# Substitutions in a minibinder against an MPN domain-containing protein

An arginine projected from a helix of the target, an MPN domain-containing protein from Sphingomonadales, offering both a positive tip for salt bridges and a hydrocarbon stem for packing. The starting design, a 94-residue minibinder, met it with a loop and two helices. All structures and binding effects described here were inferred by computation, not observed.

Target sequence: MIVRITTETLDAIVTETIAESGREACGLLLGADDRITAHRPARNVADDPHRRFEIDPATLLAAHRAARADGPAILGCYHSHPTGSPDPSARDAADAEPNGWLWLIVGAGEARLWRAVRDGAVHGRFEPVPFTCVSGPPAPESALSG

Starting design: SNEFVNPNVVLTEEQIKQDIKIIAKLAKKIAAKIKKMIKKGDDDKEKKAYLIETLQIFLAVLEFLKRQAKSKKNKKEIDKLMKKINKLIKKLKQ

Backbone model:
Amino acid sequence: MIVRITTETLDAIVTETIAESGREACGLLLGADDRITAHRPARNVADDPHRRFEIDPATLLAAHRAARADGPAILGCYHSHPTGSPDPSARDAADAEPNGWLWLIVGAGEARLWRAVRDGAVHGRFEPVPFTCVSGPPAPESALSG
Amino acid sequence: SNEFVNPNVVLTEEQIKQDIKIIAKLAKKIAAKIKKMIKKGDDDKEKKAYLIETLQIFLAVLEFLKRQAKSKKNKKEIDKLMKKINKLIKKLKQ
Repeated sequence: MIVRITTETLDAIVTETIAESGREACGLLLGADDRITAHRPARNVADDPHRRFEIDPATLLAAHRAARADGPAILGCYHSHPTGSPDPSARDAADAEPNGWLWLIVGAGEARLWRAVRDGAVHGRFEPVPFTCVSGPPAPESALSG
Repeated sequence: SNEFVNPNVVLTEEQIKQDIKIIAKLAKKIAAKIKKMIKKGDDDKEKKAYLIETLQIFLAVLEFLKRQAKSKKNKKEIDKLMKKINKLIKKLKQ
């Protein structure tokens, strides 16, 4: 299974993680099926946003309701490791539900994609997912990214 | 646009149940955060204000769901969740 992400979406996520330097940037991956076409940045409301991420609950609620109202589906989440690798940490695994969400992690100048599953290969939670960048317009989404 | 309480959106009872479950899960996480804040004596006013605003959004959505709900079970679950959320807001204002 190979996931596709539009170059525009990946570039916007990477730019956001640079702008948040020192803090874990986070948000939602949006699209349909196996194609990520947009993202929705979220406030990181974790107690220690330099080492953890927690997506703003109002943003999560809005995204769930938008997806039901003909908006793009929530395919997963992304976050950054400002001083670390793009691999999931033990903390990421402890916080992740085994719900099949994609996790895009940006770190050390690289992005890697993972799927949160029961009994995953990494930390018992994550399976690596290959992805390719594709050209194409992002899905229309009003307030997410530029 | 933002569709939190759009009056043109008509929900089925199953969609209402789904929204109740999502809000309950998110409110449970906020409740755990509030409990930790109280235990640590954390009085960060900006964090408290943000959590209150978030919980008020949850209440607005629950009021919208309640106006559409026909199921007695859904109505009862909405009322129960609204009471819990109001208690959380009260704790944050103390």

That arginine, the target's Arg65, shared its helix with Arg68 and a nonpolar patch including Pro57 and Leu61. Target loops supplied Arg43 and the acidic Asp47, Glu54, Asp56 and Glu97. Each trial was made from, and compared with, the working design, meaning the best design up to that point.

## Trial 1: p.Phe64Leu

The substitution p.Phe64Leu was predicted to leave the stability of the complex essentially unchanged. Phe64, in the binder's second helix, had only grazed the target's Arg65, and leucine made no lasting contact. The ring apparently contributed little at this edge of the interface. The substitution was not kept.

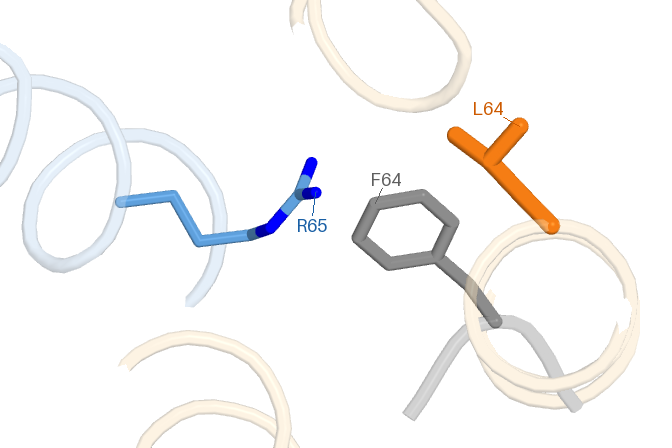
The substitution p.Phe64Leu beside the target's Arg65, with the old side chain gray, the new one orange and target residues blue. Only one of the repeated predictions is pictured each time, with dashes for its possible hydrogen bonds; some don't hold up in repeat predictions, and the text doesn't count them.

## Trial 2: p.Asp19Asn and p.Leu26Phe

Together, p.Asp19Asn and p.Leu26Phe brought a large predicted loss. In the binder's first helix, Asp19 had formed salt bridges with the target's Arg65 and Arg68, while Leu26 had rested against its Pro57 and Leu61. Asparagine lacks the charge and phenylalanine needs more room, so either could have been responsible. The variant could not be placed reliably on the target and was dropped.

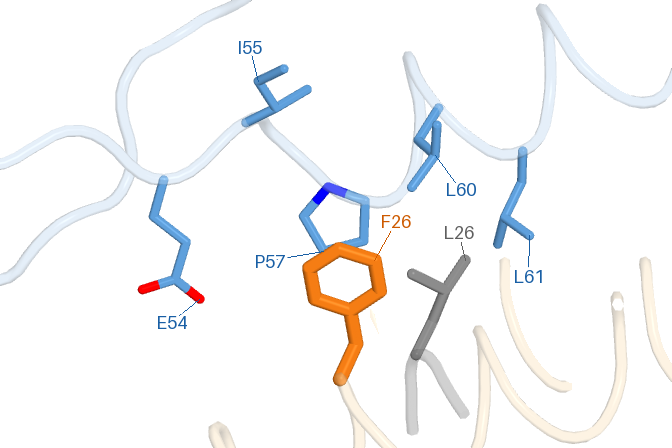
The substitution p.Leu26Phe with the target's Glu54, Ile55, Pro57, Leu60 and Leu61.

## Trial 3: p.Lys47Arg and p.Ile57Glu

The pair p.Lys47Arg and p.Ile57Glu, both in the second helix, was expected to reduce affinity. The binder's Lys47 had formed a salt bridge with the target's Asp47, which arginine scarcely reached despite its matching charge. Position 57 only brushed the target's Ala58, before and after. The weakened bridge or the added acid might explain the result, and neither substitution was retained.

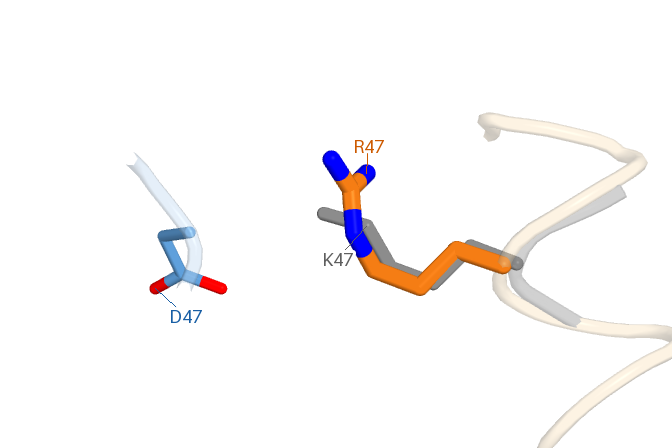
The substitution p.Lys47Arg near the target's Asp47.

## Trial 4: p.Leu26Asp

On its own, p.Leu26Asp was predicted to destabilize the complex severely. The binder's leucine had covered the target's Pro57 and Leu61, whereas aspartate reached only Pro57. A short, charged side chain on a nonpolar patch probably gave up both packing and favorable contact with water. Leu26 stayed.

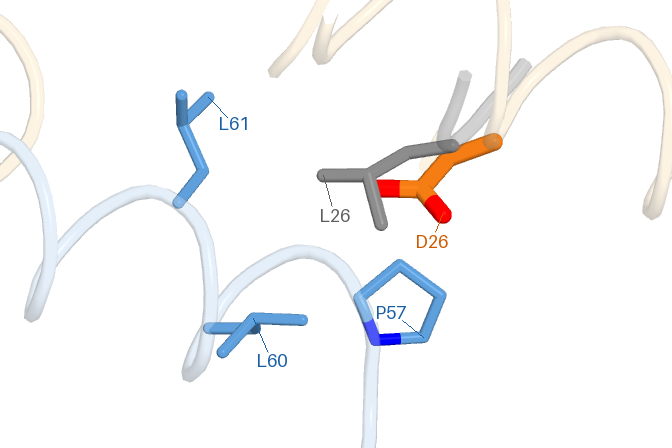
The substitution p.Leu26Asp facing the target's Pro57, Leu60 and Leu61.

## Trial 5: p.Leu26His and p.Tyr50Arg

A predicted loss followed p.Leu26His with p.Tyr50Arg. Histidine touched the target's Pro57 but no longer its Leu61. In the binder's second helix, Tyr50 had lain against the target's Arg43, Val45 and Asp56 and hydrogen-bonded to Asp56. Arginine kept only the packing on Arg43, bringing like charges together.

Elsewhere, the binder's Gln18 gained a hydrogen bond to the target's Arg68, its Phe58 shifted from the target's Leu61 to Pro57, and its Val61 reached that leucine. These adjustments apparently did not compensate, and the pair was discarded.

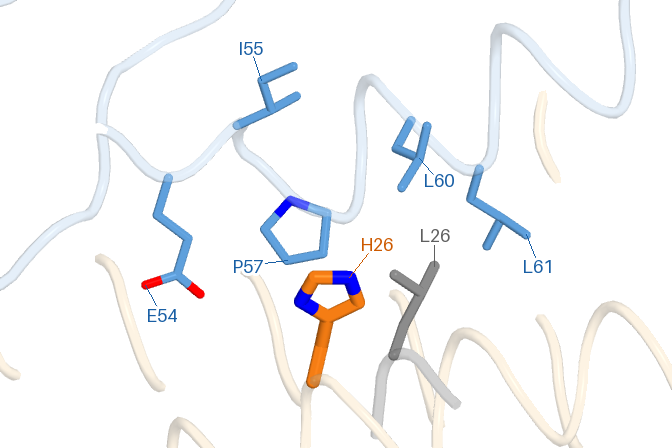
The substitution p.Leu26His among the target's Glu54, Ile55, Pro57, Leu60 and Leu61.

## Trial 6: p.Asp19Gln and p.Phe58Glu

Combining p.Asp19Gln with p.Phe58Glu was expected to reduce affinity sharply. One substitution removed the binder's charge facing the target's Arg65 and Arg68. The other put an acid in the second helix where a ring had covered the target's Leu61. No dependable binding position emerged, so the new contacts were unknown, and the working design stood.

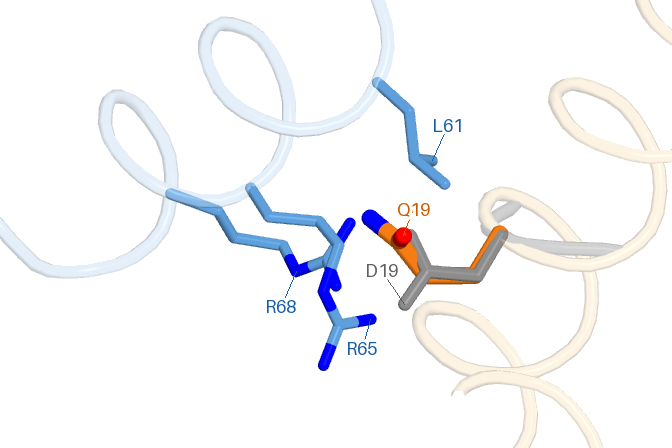
The substitution p.Asp19Gln, with the variant laid onto the earlier design's pose, near the target's Leu61, Arg65 and Arg68.

## Trial 7: p.Asp19Gln and p.Val61Tyr

With p.Val61Tyr as its partner, p.Asp19Gln was predicted to destabilize the complex. Glutamine lay against the target's Arg68 but could not reproduce the salt bridges. The binder's Val61 had packed against the target's Arg65; tyrosine did too, also reaching the target's Leu61 and hydrogen-bonding to Arg68. The binder's Leu11 gained contact with that arginine, while its Phe4 left the target's Ala62. The added contacts may not have repaid the lost charge pairing, though neither substitution was tested alone. Both were dropped.

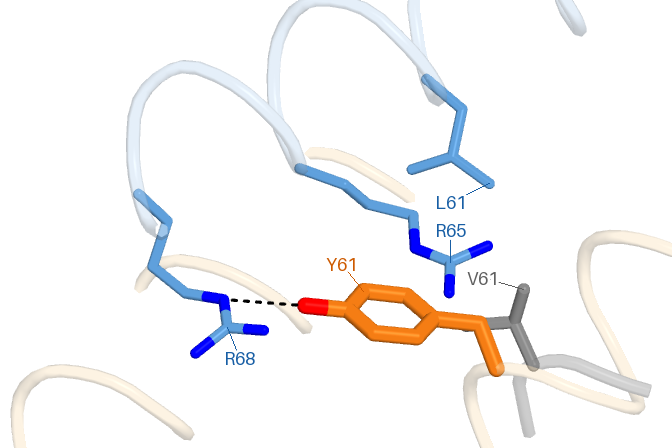
The substitution p.Val61Tyr with the target's Leu61, Arg65 and Arg68.

## Trial 8: p.Glu3Lys and p.Lys36Glu

The charge reversals p.Glu3Lys and p.Lys36Glu produced a predicted loss. Glu3, in the binder's opening loop, had made no persistent contact, but lysine there placed a positive charge near the target's Arg40. In the first helix, Glu36 forfeited the salt bridge that Lys36 had made with the target's Asp47. Each reversal plausibly worked against the local charge, and neither was kept.

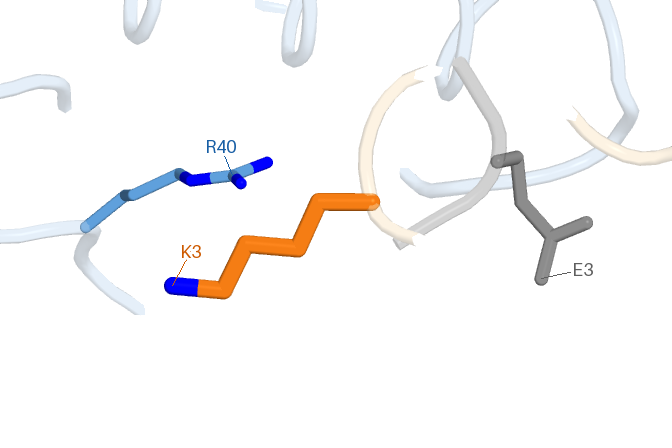
The substitution p.Glu3Lys near the target's Arg40, with the old binder laid onto the new pose.

## Trial 9: p.Glu3Tyr

The single substitution p.Glu3Tyr was expected to reduce affinity greatly. Tyrosine settled against the target's Ala62, where glutamate had held no regular partner, so the contacts did not explain the result. Like lysine before it, tyrosine removed a negative charge near the target's Arg40, perhaps costing a longer-range attraction. Glu3 remained.

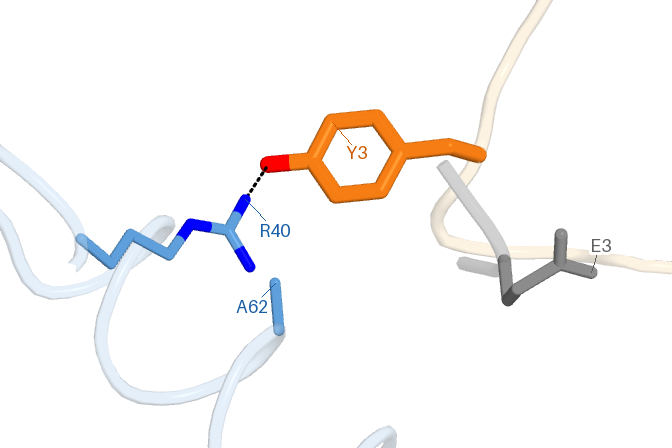
The substitution p.Glu3Tyr beside the target's Arg40 and Ala62, with the old binder laid onto the new pose.

## Trial 10: p.Ile23Met and p.Leu26Met

Introducing p.Ile23Met and p.Leu26Met into the first helix gave a large predicted loss. Met23 preserved the contact with the target's Leu61, and Met26 added its Leu60 to Pro57 and Leu61. The binder's Tyr50, however, no longer packed against the target's Arg43. These small differences hardly accounted for the size of the loss; flexible methionines may have cost more to hold in place than branched side chains. The pair was not adopted.

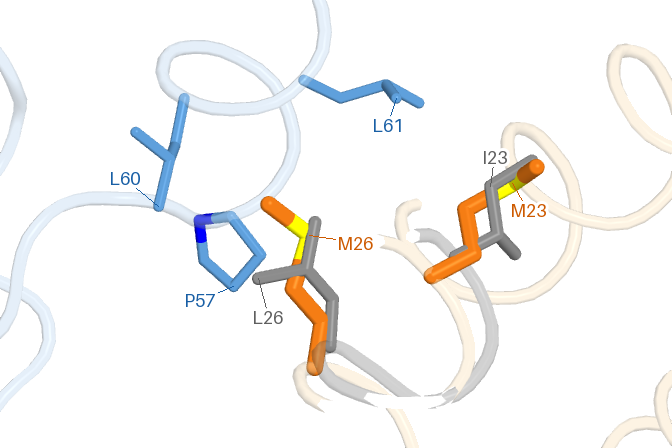
The substitutions p.Leu26Met and p.Ile23Met against the target's Pro57, Leu60 and Leu61.

## Trial 11: p.Lys40Glu

No appreciable change in affinity was expected from p.Lys40Glu. Neither lysine nor glutamate at this first-helix position engaged the target consistently, which probably explained why reversing the charge was tolerated. The working design kept its lysine at this stage.

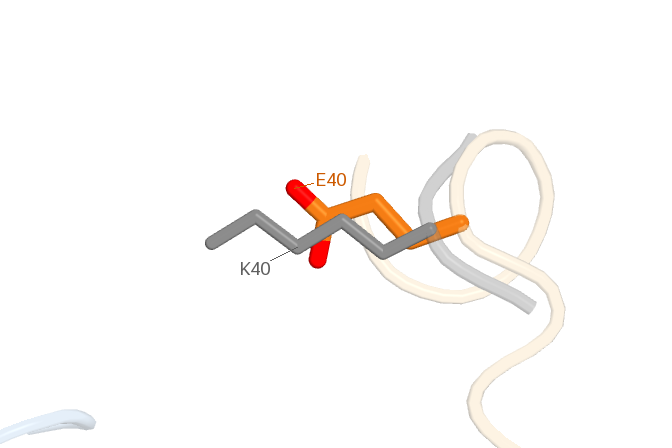
The substitution p.Lys40Glu, with no target residue close enough to be drawn.

## Trial 12: p.Phe4Asn and p.Ile30His

The substitutions p.Phe4Asn and p.Ile30His were predicted to destabilize the complex. In the binder's loop, Asn4 retained the contact with the target's Ala62 and the backbone hydrogen bond to Arg65. It also touched the target's Leu61 and hydrogen-bonded to the backbone of Ala62. In the first helix, His30 met the target's Pro57 as isoleucine had. With no contact lost, the cause was unclear, although polar groups may have covered these nonpolar surfaces less favorably. Both were set aside.

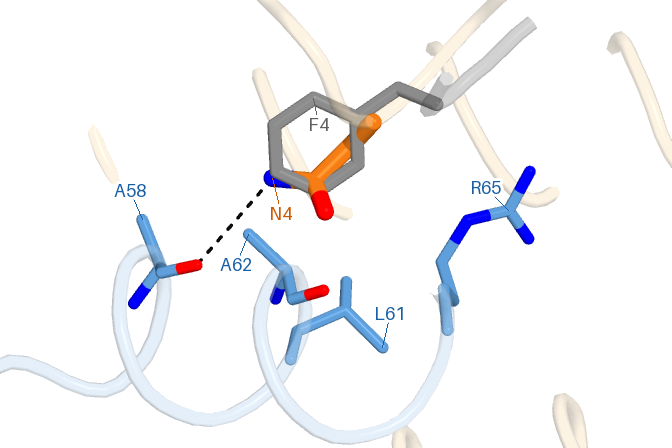
The substitution p.Phe4Asn with the target's Ala58, Leu61, Ala62 and Arg65.

## Trial 13: p.Lys40Glu and p.Tyr50His

Pairing p.Lys40Glu with p.Tyr50His was predicted to stabilize the complex. The binder's Glu40 again had no lasting partner. His50 gave up tyrosine's packing on the target's Val45 and Asp56, but still lay against Arg43 and now hydrogen-bonded to Arg43 as well as Asp56. The binder's Lys29 also gained a salt bridge with the target's Glu97.

Because p.Lys40Glu alone had been neutral, histidine was the likelier source of the predicted gain. Its ring can both donate and accept hydrogen bonds, which would suit a place between an acid and a base. Both substitutions entered the working design.

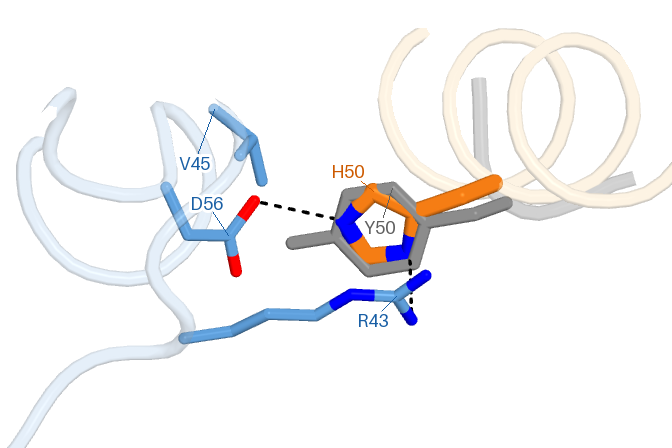
The substitution p.Tyr50His among the target's Arg43, Val45 and Asp56.

## Trial 14: p.Asp19Tyr and p.Lys47Gln

A large predicted loss came with p.Asp19Tyr and p.Lys47Gln. In the working design, the binder's Asp19 still bridged the target's Arg65 and Arg68, whereas its Lys47 now made only marginal contact with the target's Asp47. Replacing the acid with a bulky, neutral ring was therefore the stronger suspect, but the variant had no trustworthy pose in which to check this. It was not carried forward.

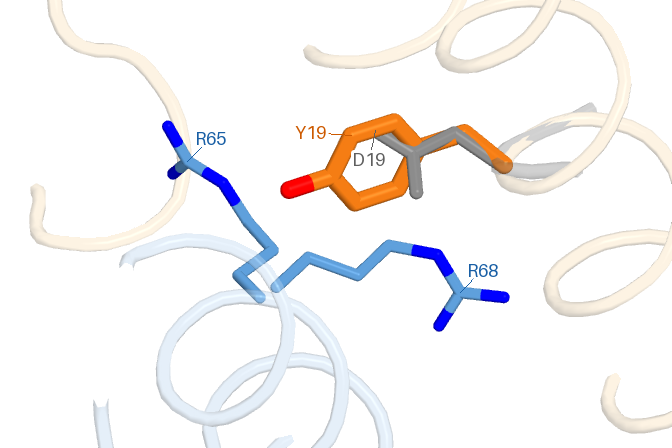
The substitution p.Asp19Tyr by the target's Arg65 and Arg68.

## Trial 15: p.Ile30Lys

By itself, p.Ile30Lys was predicted to destabilize the complex strongly. The binder's isoleucine had rested on the target's Pro57, and with lysine no convincing arrangement of the complex was found. As the histidine variant had hinted, this position seemed to need a nonpolar side chain, even with the target's Glu54 nearby. Ile30 was retained.

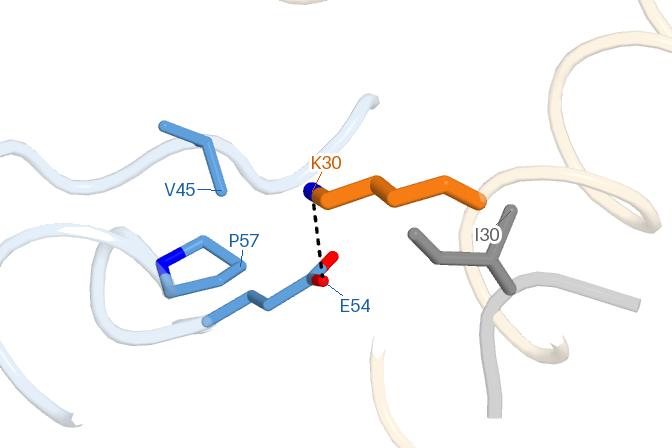
The substitution p.Ile30Lys near the target's Val45, Glu54 and Pro57.

## Trial 16: p.Ile34Val

Predicted affinity stayed about the same with p.Ile34Val. Neither side chain at this first-helix position held a contact with the target. The binder's Lys29 lost its bridge to the target's Glu97, while its Lys36 was no longer close to the like-charged target residue Arg52. Those effects may have been minor or may have canceled, and isoleucine stayed.

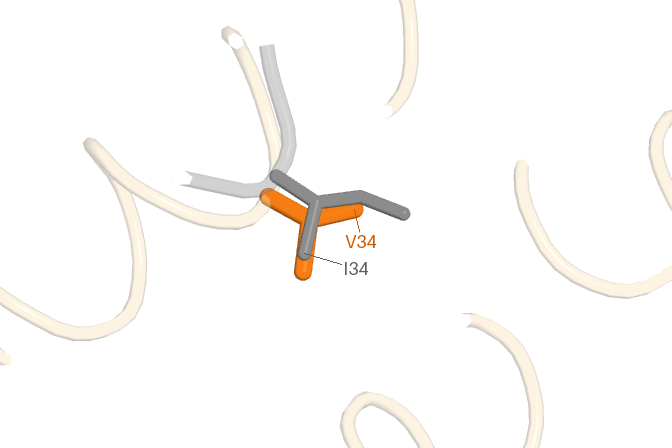
The substitution p.Ile34Val, with no target residue near enough to be shown.

## Trial 17: p.Lys47Tyr and p.His50Phe

Together, p.Lys47Tyr and p.His50Phe were expected to reduce affinity substantially. The binder's Tyr47 traded lysine's faint contact with the target's Asp47 for a hydrogen bond to the backbone of its Val45. Phe50 packed against the target's Arg43, Val45 and Asp56 but could not supply histidine's hydrogen bonds. The binder's Lys29 and Lys36 changed as in the neutral Trial 16. Covering charged groups without polar partners was a plausible cause, though Tyr47 could not be excluded. Neither substitution was kept.

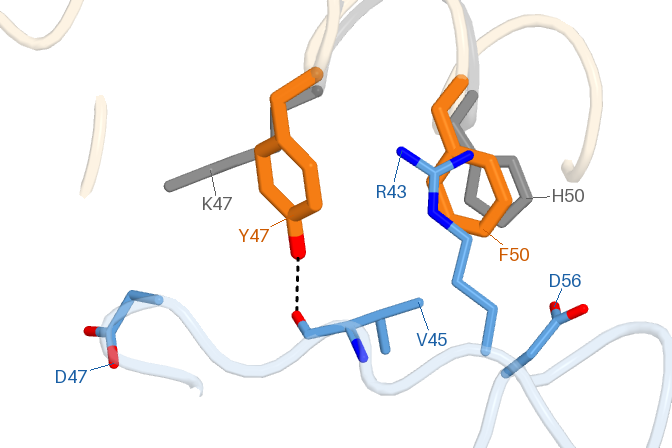
The substitutions p.His50Phe and p.Lys47Tyr with the target's Arg43, Val45, Asp47 and Asp56.

## Trial 18: p.Leu11Glu

The substitution p.Leu11Glu was expected to enhance affinity. Leu11, in the binder's opening loop, had merely skimmed the target's Arg68. Glutamate packed against that residue and formed salt bridges with both it and Arg65, while the binder's Val9 came to rest on the target's Arg68 and Ala69. The arginines apparently had room for another acid alongside the binder's Asp19. Glu11 joined the working design.

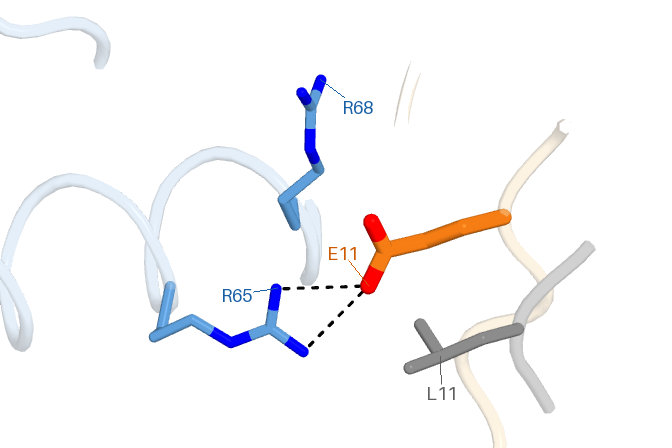
The substitution p.Leu11Glu facing the target's Arg65 and Arg68.

## The final design and the target's preferences

The best design overall carried p.Leu11Glu, p.Lys40Glu and p.Tyr50His. It represented a large predicted gain over the start, and its interface was modelled with confidence.

Final design: SNEFVNPNVVETEEQIKQDIKIIAKLAKKIAAKIKKMIKEGDDDKEKKAHLIETLQIFLAVLEFLKRQAKSKKNKKEIDKLMKKINKLIKKLKQ

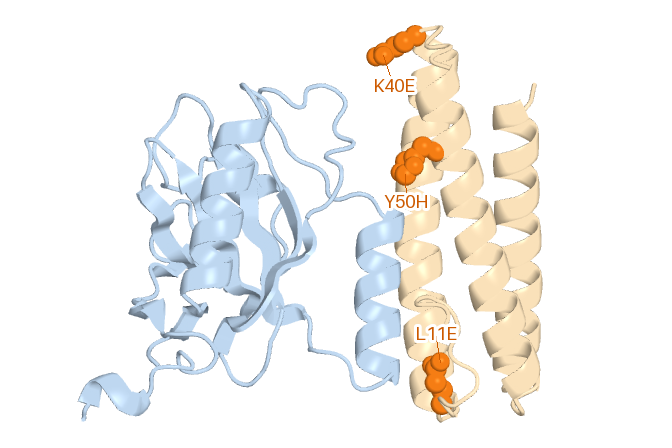
The whole final complex, with the target pale blue, the binder pale orange and the side chains that differ from the start as orange spheres.

The predictions favored acids at binder positions 11 and 19, facing the target's Arg65 and Arg68. They also favored the binder's Glu3, which bridged to the target's Arg40 in the final model. Across the target's nonpolar patch, they supported the binder's Phe4, Ile23, Leu26, Ile30, Phe58 and Val61, with the most direct evidence for Leu26 and Ile30.

At binder position 50, the favored side chain was histidine, able to hydrogen-bond between the target's Arg43 and Asp56. The binder's Lys25, Lys33 and Lys36 complemented the target's Glu97, Glu54 and Asp47, respectively, though none was tested alone. Binder positions 34, 40 and 64 tolerated the substitutions tried.

The predictions argued against charged or polar groups on the nonpolar patch, positive charges beside the target's arginines, and removal of the acids facing them. Extra contacts alone did not ensure a predicted gain; the favored side chains matched the charge, polarity and shape of the surface they covered.